Student: How does the starting design sit on its target, a VapC family toxin from Candidatus Naiadarchaeales?

Target: MARPEALTFIVIDSSVAVKWFKEETNTAEALKLREGHIKGEFILAAPELLLYELSNALRYNPDFGSEDVAKAVEEVMELQLRFIPLGKDWAKNTSDIAFKKALTFYDAAYLAAAKYLNAPLYTADKKILENAKGQFVRNIADFSVSN

Starting binder: MGAMEILQILAEKLREQGLTEEEIEEFKKIFLEEKKAFMETLNPNMSKEEYKKVAEKHNELSWELVDFLVKYVKK

A model of the two together, with the target as the first chain:
Amino acid sequence: MARPEALTFIVIDSSVAVKWFKEETNTAEALKLREGHIKGEFILAAPELLLYELSNALRYNPDFGSEDVAKAVEEVMELQLRFIPLGKDWAKNTSDIAFKKALTFYDAAYLAAAKYLNAPLYTADKKILENAKGQFVRNIADFSVSN
Amino acid sequence: MGAMEILQILAEKLREQGLTEEEIEEFKKIFLEEKKAFMETLNPNMSKEEYKKVAEKHNELSWELVDFLVKYVKK
């Protein structure tokens, strides 16, 4: 019997998720993340904050009206991403990351999720890439699906 | 594309990793209970007290599901 690939977590942030709905740099890599999750090659995860940040990013896209934003958010909810809820220690853990890495509390929440899951965070956010270099943070441009 | 399809795909992947059928059934139960609890939070006719209880239940099931997966998913 062939040895199966181990199932893993991958964390994403809104900078990646927005690429599913707007053609821009690295949309191809972001779509591979979405497709791999749908195929069960890995589990995409994020803090629940992702839905609000995605909604807000699309809110200010001139090509998106109210119904377009709602539909996009509903499509993401249908994907059954593993959303990491708030826990008792999240404020301390997230604040420690935000202070240490000079990031917003919102950006630090994604790092906190990745640390909890012991999983990589794929992002296109330059501030996260610059300020949080380490084993958890990867540029979306570097994503590829193994064969 | 819906929740049931993703559940079946994840269950098969977990089985391929060596989880027992009992562990798979536990996973399916938690997954479905979490989704049911989430859907209950969408009921607009709840009292404030009823909503608080359902929301707490959903949060607990969400953590139970995450912790189940962390235990069995390699990283």

Tutor: The binder has three helices. The first runs past the target's Leu7, Ile43 and Gln80, the second reaches its Met77 and Arg82, and the third covers its Phe9, Ile84, Pro85 and Tyr116. All structures and effects of substitutions here are inferred by computation, not measured.

Student: Binder Val66 touches target Arg82, Ile84 and Tyr116, while Lys74 meets target Ala6 and hydrogen-bonds to Leu7, backbone to backbone. Do V66I and K74H favour binding or disfavour it?

Tutor: The prediction favours them, so this becomes the template, the design we build on. Ile66 keeps Arg82 and Ile84; His74 only grazes the target. Isoleucine may fill the space better, but the effects can't be separated.

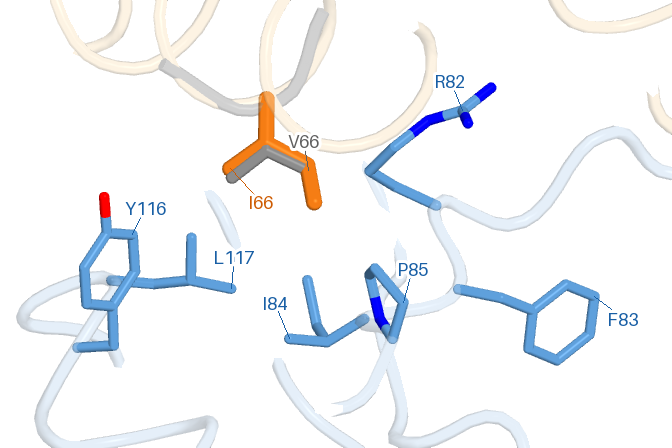
V66I near target Arg82, Ile84 and Tyr116, with the old side chain gray, the new one orange and target residues blue. These views use one predicted model apiece and draw its polar contacts as dashes; the text follows the consensus of the predictions, so the two can differ.

Student: Binder Ala3 rests against target Gln80. What would you expect from A3I?

Tutor: Weaker binding, likely, so the template stays. Ile3 still touches Gln80, but binder Phe31 no longer does, suggesting crowding.

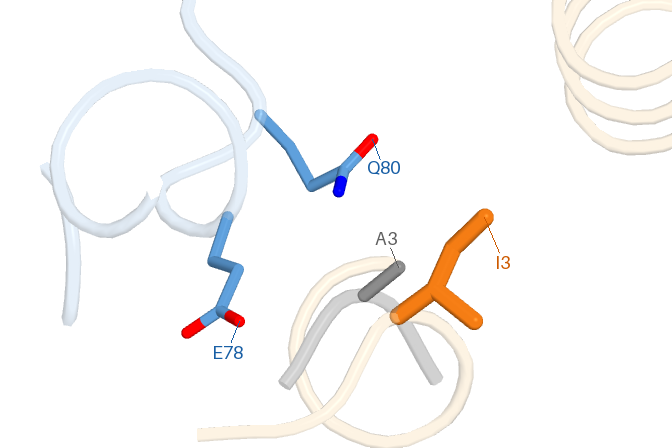
A3I beside target Glu78 and Gln80.

Student: Binder Trp63 covers target Ile84 through Gly87 and Tyr116, hydrogen-bonding to Leu86's backbone. Leu69 touches target Phe9 and Ile43. Is binding better with W63F and L69Y?

Tutor: No, it is predicted to be far worse, with no reliable placement of the binder. Phenylalanine lacks tryptophan's hydrogen-bond donor, and tyrosine may overfill a hydrophobic site; either could be responsible.

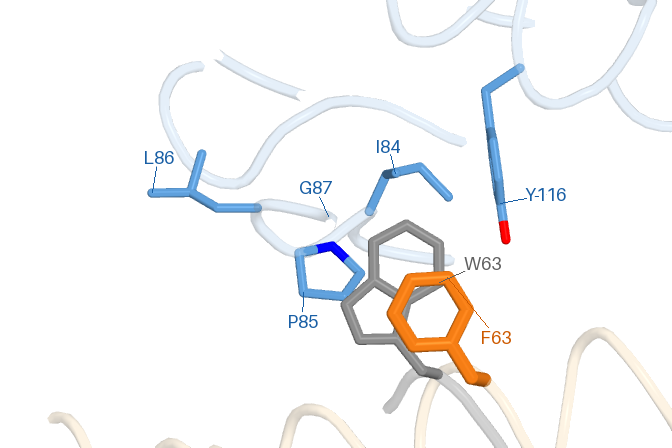
W63F with target Ile84, Pro85, Leu86 and Tyr116.

Student: Binder Lys35 just brushes target Gln80. After K35Y, is binding more or less avid?

Tutor: More avid, by prediction, and Tyr35 joins the template. It too only brushes Gln80, so the contacts don't explain the gain.

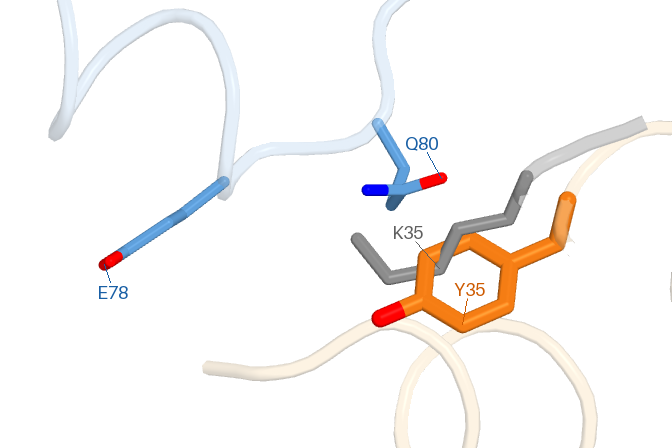
K35Y near target Glu78 and Gln80.

Student: Binder Leu14 lies against target Leu7. Does L14N favour binding?

Tutor: It strongly disfavours it in the prediction, leaving the docking uncertain. Polar asparagine is probably a poor partner for that leucine. We keep Leu14.

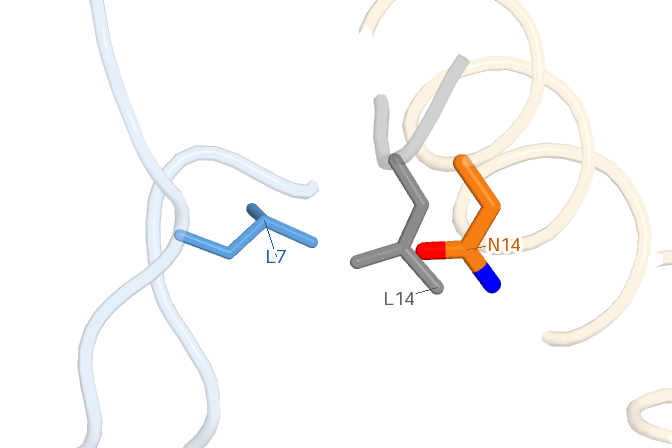
L14N beside target Leu7.

Student: Binder Ile6 touches target Leu79 and Gln80, and Ile9 skims target Ile38 through Gly40. What should I expect from I6F with I9Q?

Tutor: Expect roughly unchanged binding, and the same template. Phe6 meets target His37 and Gln80, and Gln9 hydrogen-bonds to Ile38's backbone. Binder Ala3 and Val70 lose contacts, perhaps cancelling any gain.

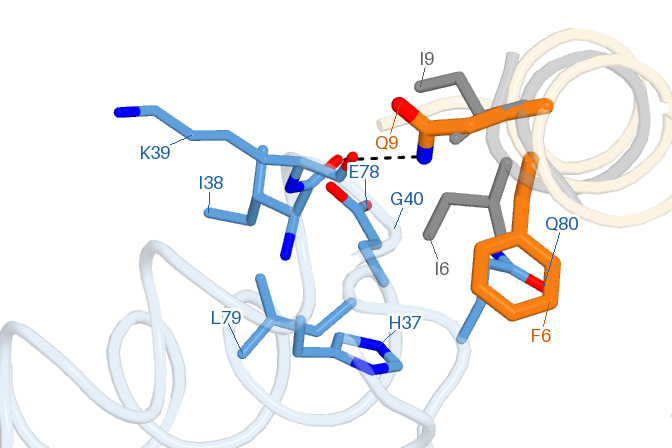
I6F and I9Q among target His37, Ile38, Lys39 and Gln80.

Student: Binder Leu65 and Leu69 both touch target Arg82, with Leu69 also on Phe9 and Ile43. Do L65Y and L69I bind better?

Tutor: No, far worse by prediction, with no dependable docking, so both leucines stay. A bulky ring or branching nearer the backbone could spoil the fit.

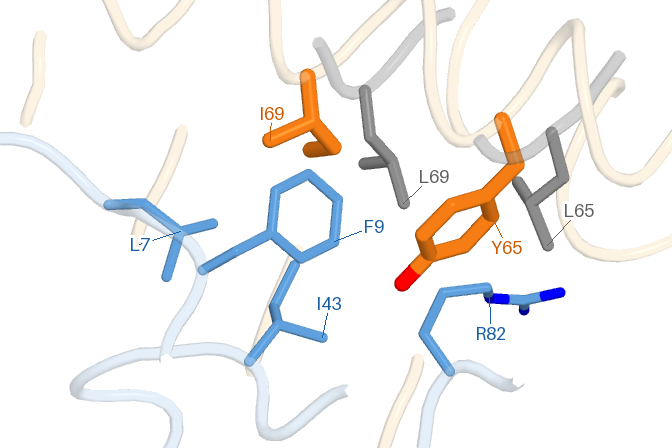
L65Y and L69I with target Phe9, Ile43 and Arg82.

Student: Binder Leu10 contacts target Ile43, and Val70 contacts target Phe9. Is binding more or less avid after L10H and V70L?

Tutor: More avid in the model, and both enter the template. His10 hydrogen-bonds to target His37's backbone, while the longer Leu70 reaches target Tyr116 and Leu117 as well as Phe9. Binder Ile6 also gains target Ile38. Either substitution could be helping.

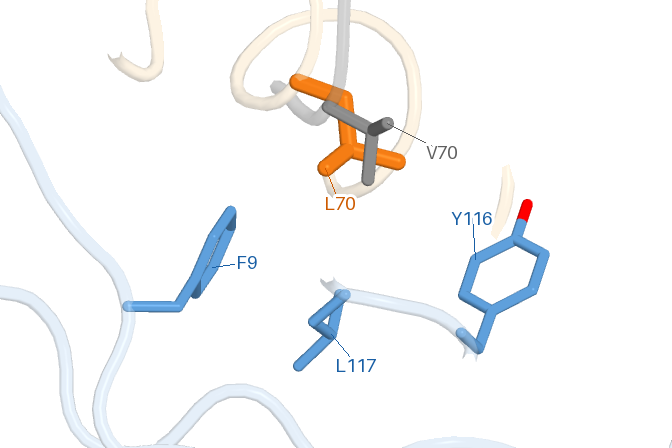
V70L with target Phe9, Tyr116 and Leu117.

Student: Binder Glu34 forms a salt bridge with target Arg82, which Leu65 also touches. Do E34K and L65N favour binding?

Tutor: They are predicted to disfavour it sharply, and no convincing complex emerges. Lysine would put like charges together, and asparagine would give up nonpolar contact with the arginine's stem. Neither is kept.

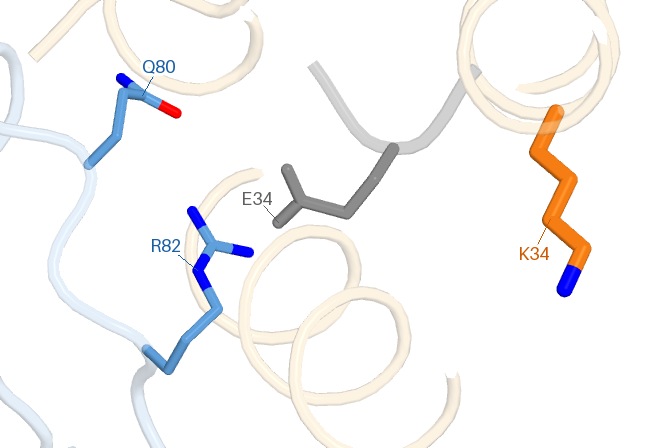
E34K, laid onto the earlier design's pose, near target Gln80 and Arg82.

Student: Binder Lys29 has no consistent target contact. What would you expect from K29R?

Tutor: Expect little change in binding. Arg29 keeps the charge and finds no steady partner either. The template stands.

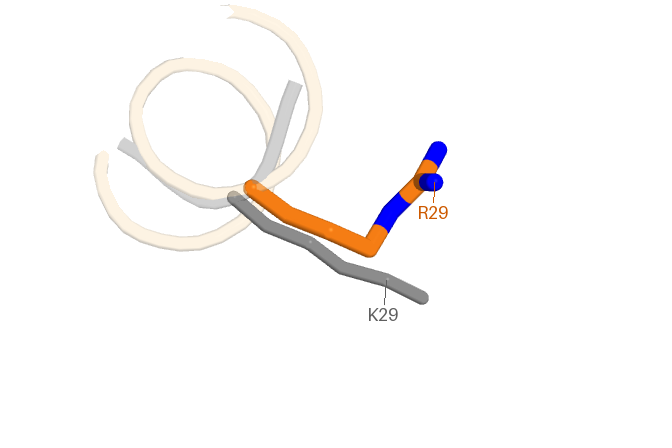
K29R, with no target residue close enough to draw.

Student: Binder His10 bonds to target His37's backbone, and Val73 lies on target Leu7, Thr8 and Phe9. Is binding better with H10T and V73H?

Tutor: No, the prediction is much worse, so we drop both. Thr10 loses that bond, His73 only skims the target, and binder His74 loses a backbone bond to Leu7. Threonine may be too short, or histidine too polar for valine's place.

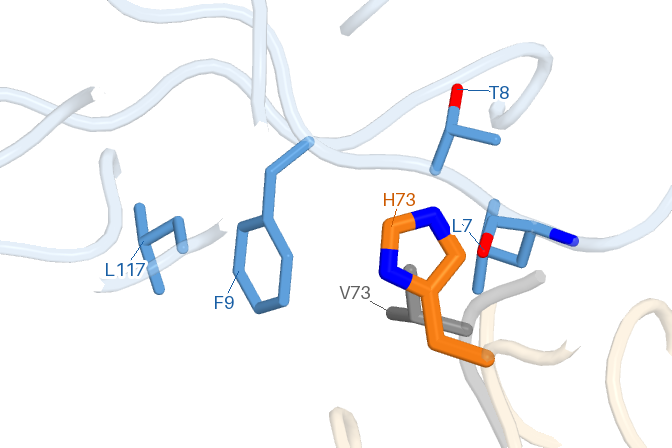
V73H near target Leu7, Thr8, Phe9 and Leu117.

Student: Binder Phe38 leans on target Met77. Does F38Q make binding more or less avid?

Tutor: More avid, as modelled, and the template takes it. Gln38 retains Met77 and hydrogen-bonds to target Gln80, while binder Ala3 gains backbone bonds to target Glu78. An amide seems to suit this partly polar edge.

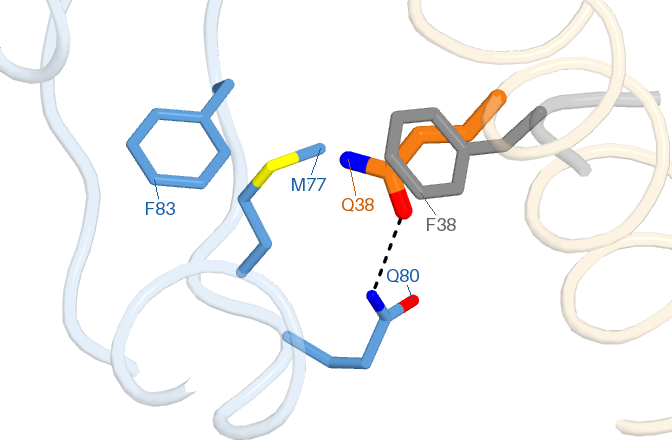
F38Q with target Met77 and Gln80.

Student: Binder His74 now touches target Ala6 and pairs backbones with Leu7. Does H74L favour binding or disfavour it?

Tutor: Neither, the prediction suggests, so His74 stays. Leu74 scarcely reaches Leu7, implying that those contacts contribute little.

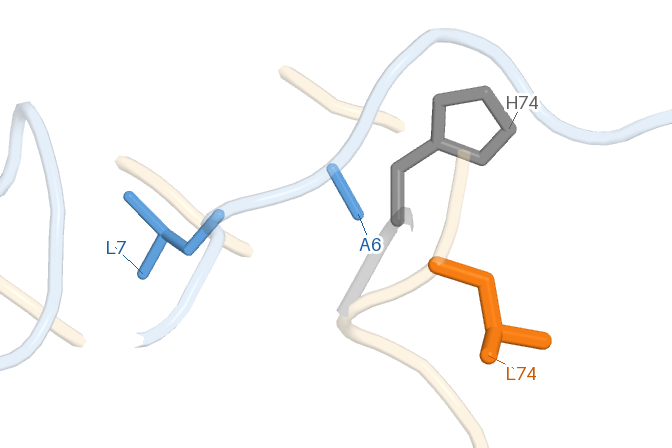
H74L beside target Ala6 and Leu7.

Student: Binder His10 rests on target His37 and bonds to its backbone. What would you expect from H10Y?

Tutor: Weaker binding, probably, so we keep histidine. Tyr10 touches more of the target and hydrogen-bonds to its His37 and Phe42, but binder Ala3, Ile6 and His74 lose contacts. The larger ring may push its neighbours out of position.

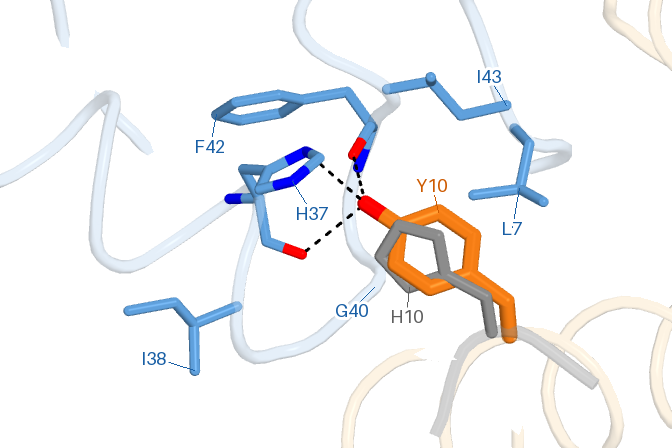
H10Y among target Leu7, His37, Phe42 and Ile43.

Student: Binder Gln17 touches target Ala6 and Leu7, hydrogen-bonding to Leu7's backbone. Is binding better with Q17I?

Tutor: Yes, better by prediction, giving a new template. Ile17 loses the bond but lies along target Glu5, Ala6 and Leu7. Elsewhere, binder Met1 gains target Leu79 and Tyr35 gains target Glu78. Nonpolar contact apparently outweighs that bond.

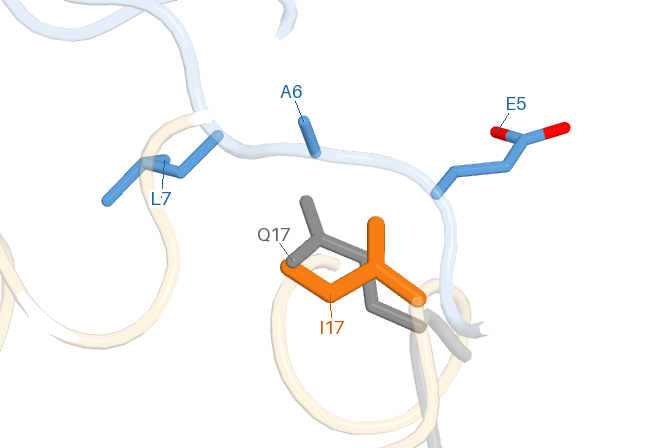
Q17I with target Glu5, Ala6 and Leu7.

Student: Binder Met1 touches target Ile38 and Leu79, and Asn59 touches target Pro85. Is binding more or less avid after M1V and N59A?

Tutor: Predicted binding looks unchanged, and neither is adopted. Val1 keeps only Ile38, and Ala59 still meets Pro85, so shorter side chains seem adequate.

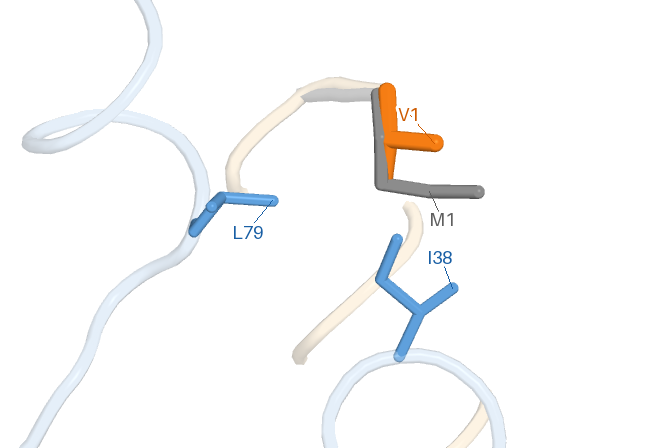
M1V near target Ile38 and Leu79.

Student: Binder Tyr35 now touches and hydrogen-bonds to target Glu78, and Ile66 sits on target Ile84. Do Y35R and I66V favour binding?

Tutor: They disfavour it in the model, so the template holds. Arg35 forms a salt bridge with Glu78 and Val66 keeps Ile84, but binder Met1 loses target Leu79 and Leu69 loses target Ile43. Looser packing may outweigh the charge pair.

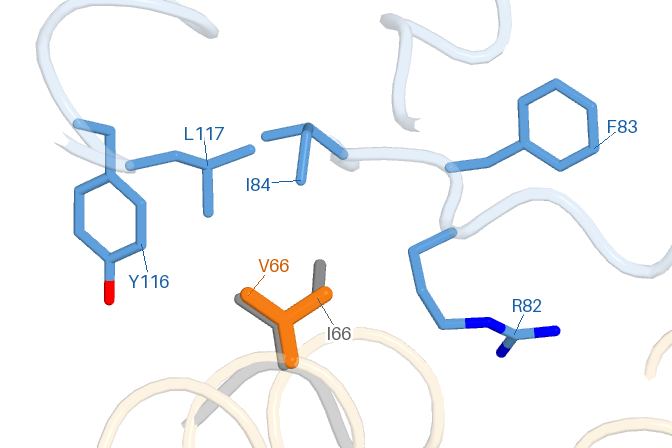
I66V near target Arg82, Ile84 and Tyr116.

Student: Binder Met1 lies on target Ile38 and Leu79, and Ile9 on target Lys39. What should I expect from M1V with I9V?

Tutor: Expect about the same binding, with no change of template. The valines keep those partners, suggesting some freedom in size, though binder Ile17 loses target Leu7.

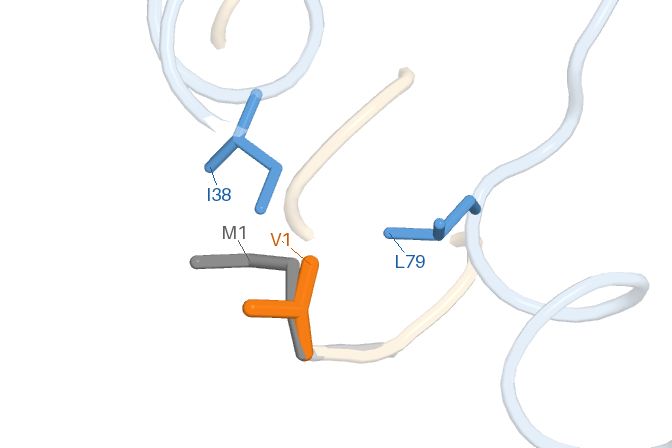
M1V with target Ile38 and Leu79.

Student: Binder Lys75 has no steady contact here. Does K75R bind better?

Tutor: No, about the same by prediction, so lysine stays. Arg75 only grazes target Asn118, probably too lightly to matter.

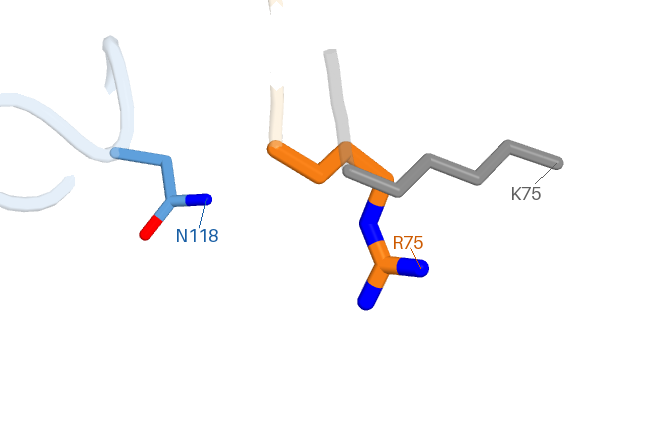
K75R near target Asn118.

Student: Which design comes out best overall?

Tutor: The one carrying L10H, Q17I, K35Y, F38Q, V66I, V70L and K74H. It is predicted to bind far better than the start, with a confidently modelled interface.

Final binder: MGAMEILQIHAEKLREIGLTEEEIEEFKKIFLEEYKAQMETLNPNMSKEEYKKVAEKHNELSWELIDFLLKYVHK

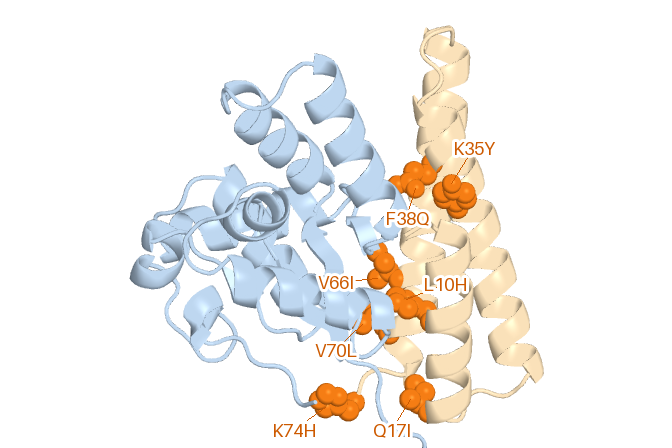
The final complex, with the target pale blue, the binder pale orange and changed side chains as orange spheres.

Student: So what does this target want from a binder?

Tutor: The predictions favour a fitted hydrophobic face: binder Leu14 and Ile17 on target Leu7, Trp63 and Ile66 on target Ile84, and Leu69, Leu70 and Val73 around target Phe9. Among polar contacts, they favour binder Glu34 and neighbouring Leu65 at target Arg82, His10 at target His37, Tyr35 at target Glu78 and Gln38 at target Gln80. The evidence for several of these comes only from paired substitutions. Binder positions 1, 9, 29, 59, 74 and 75 look tolerant of the changes tried. The predictions argue against extra bulk at 3 or 10 and a polar residue at 14, and, less certainly, against reversing the charge at 34 or reshaping 63, 65, 69 and 73.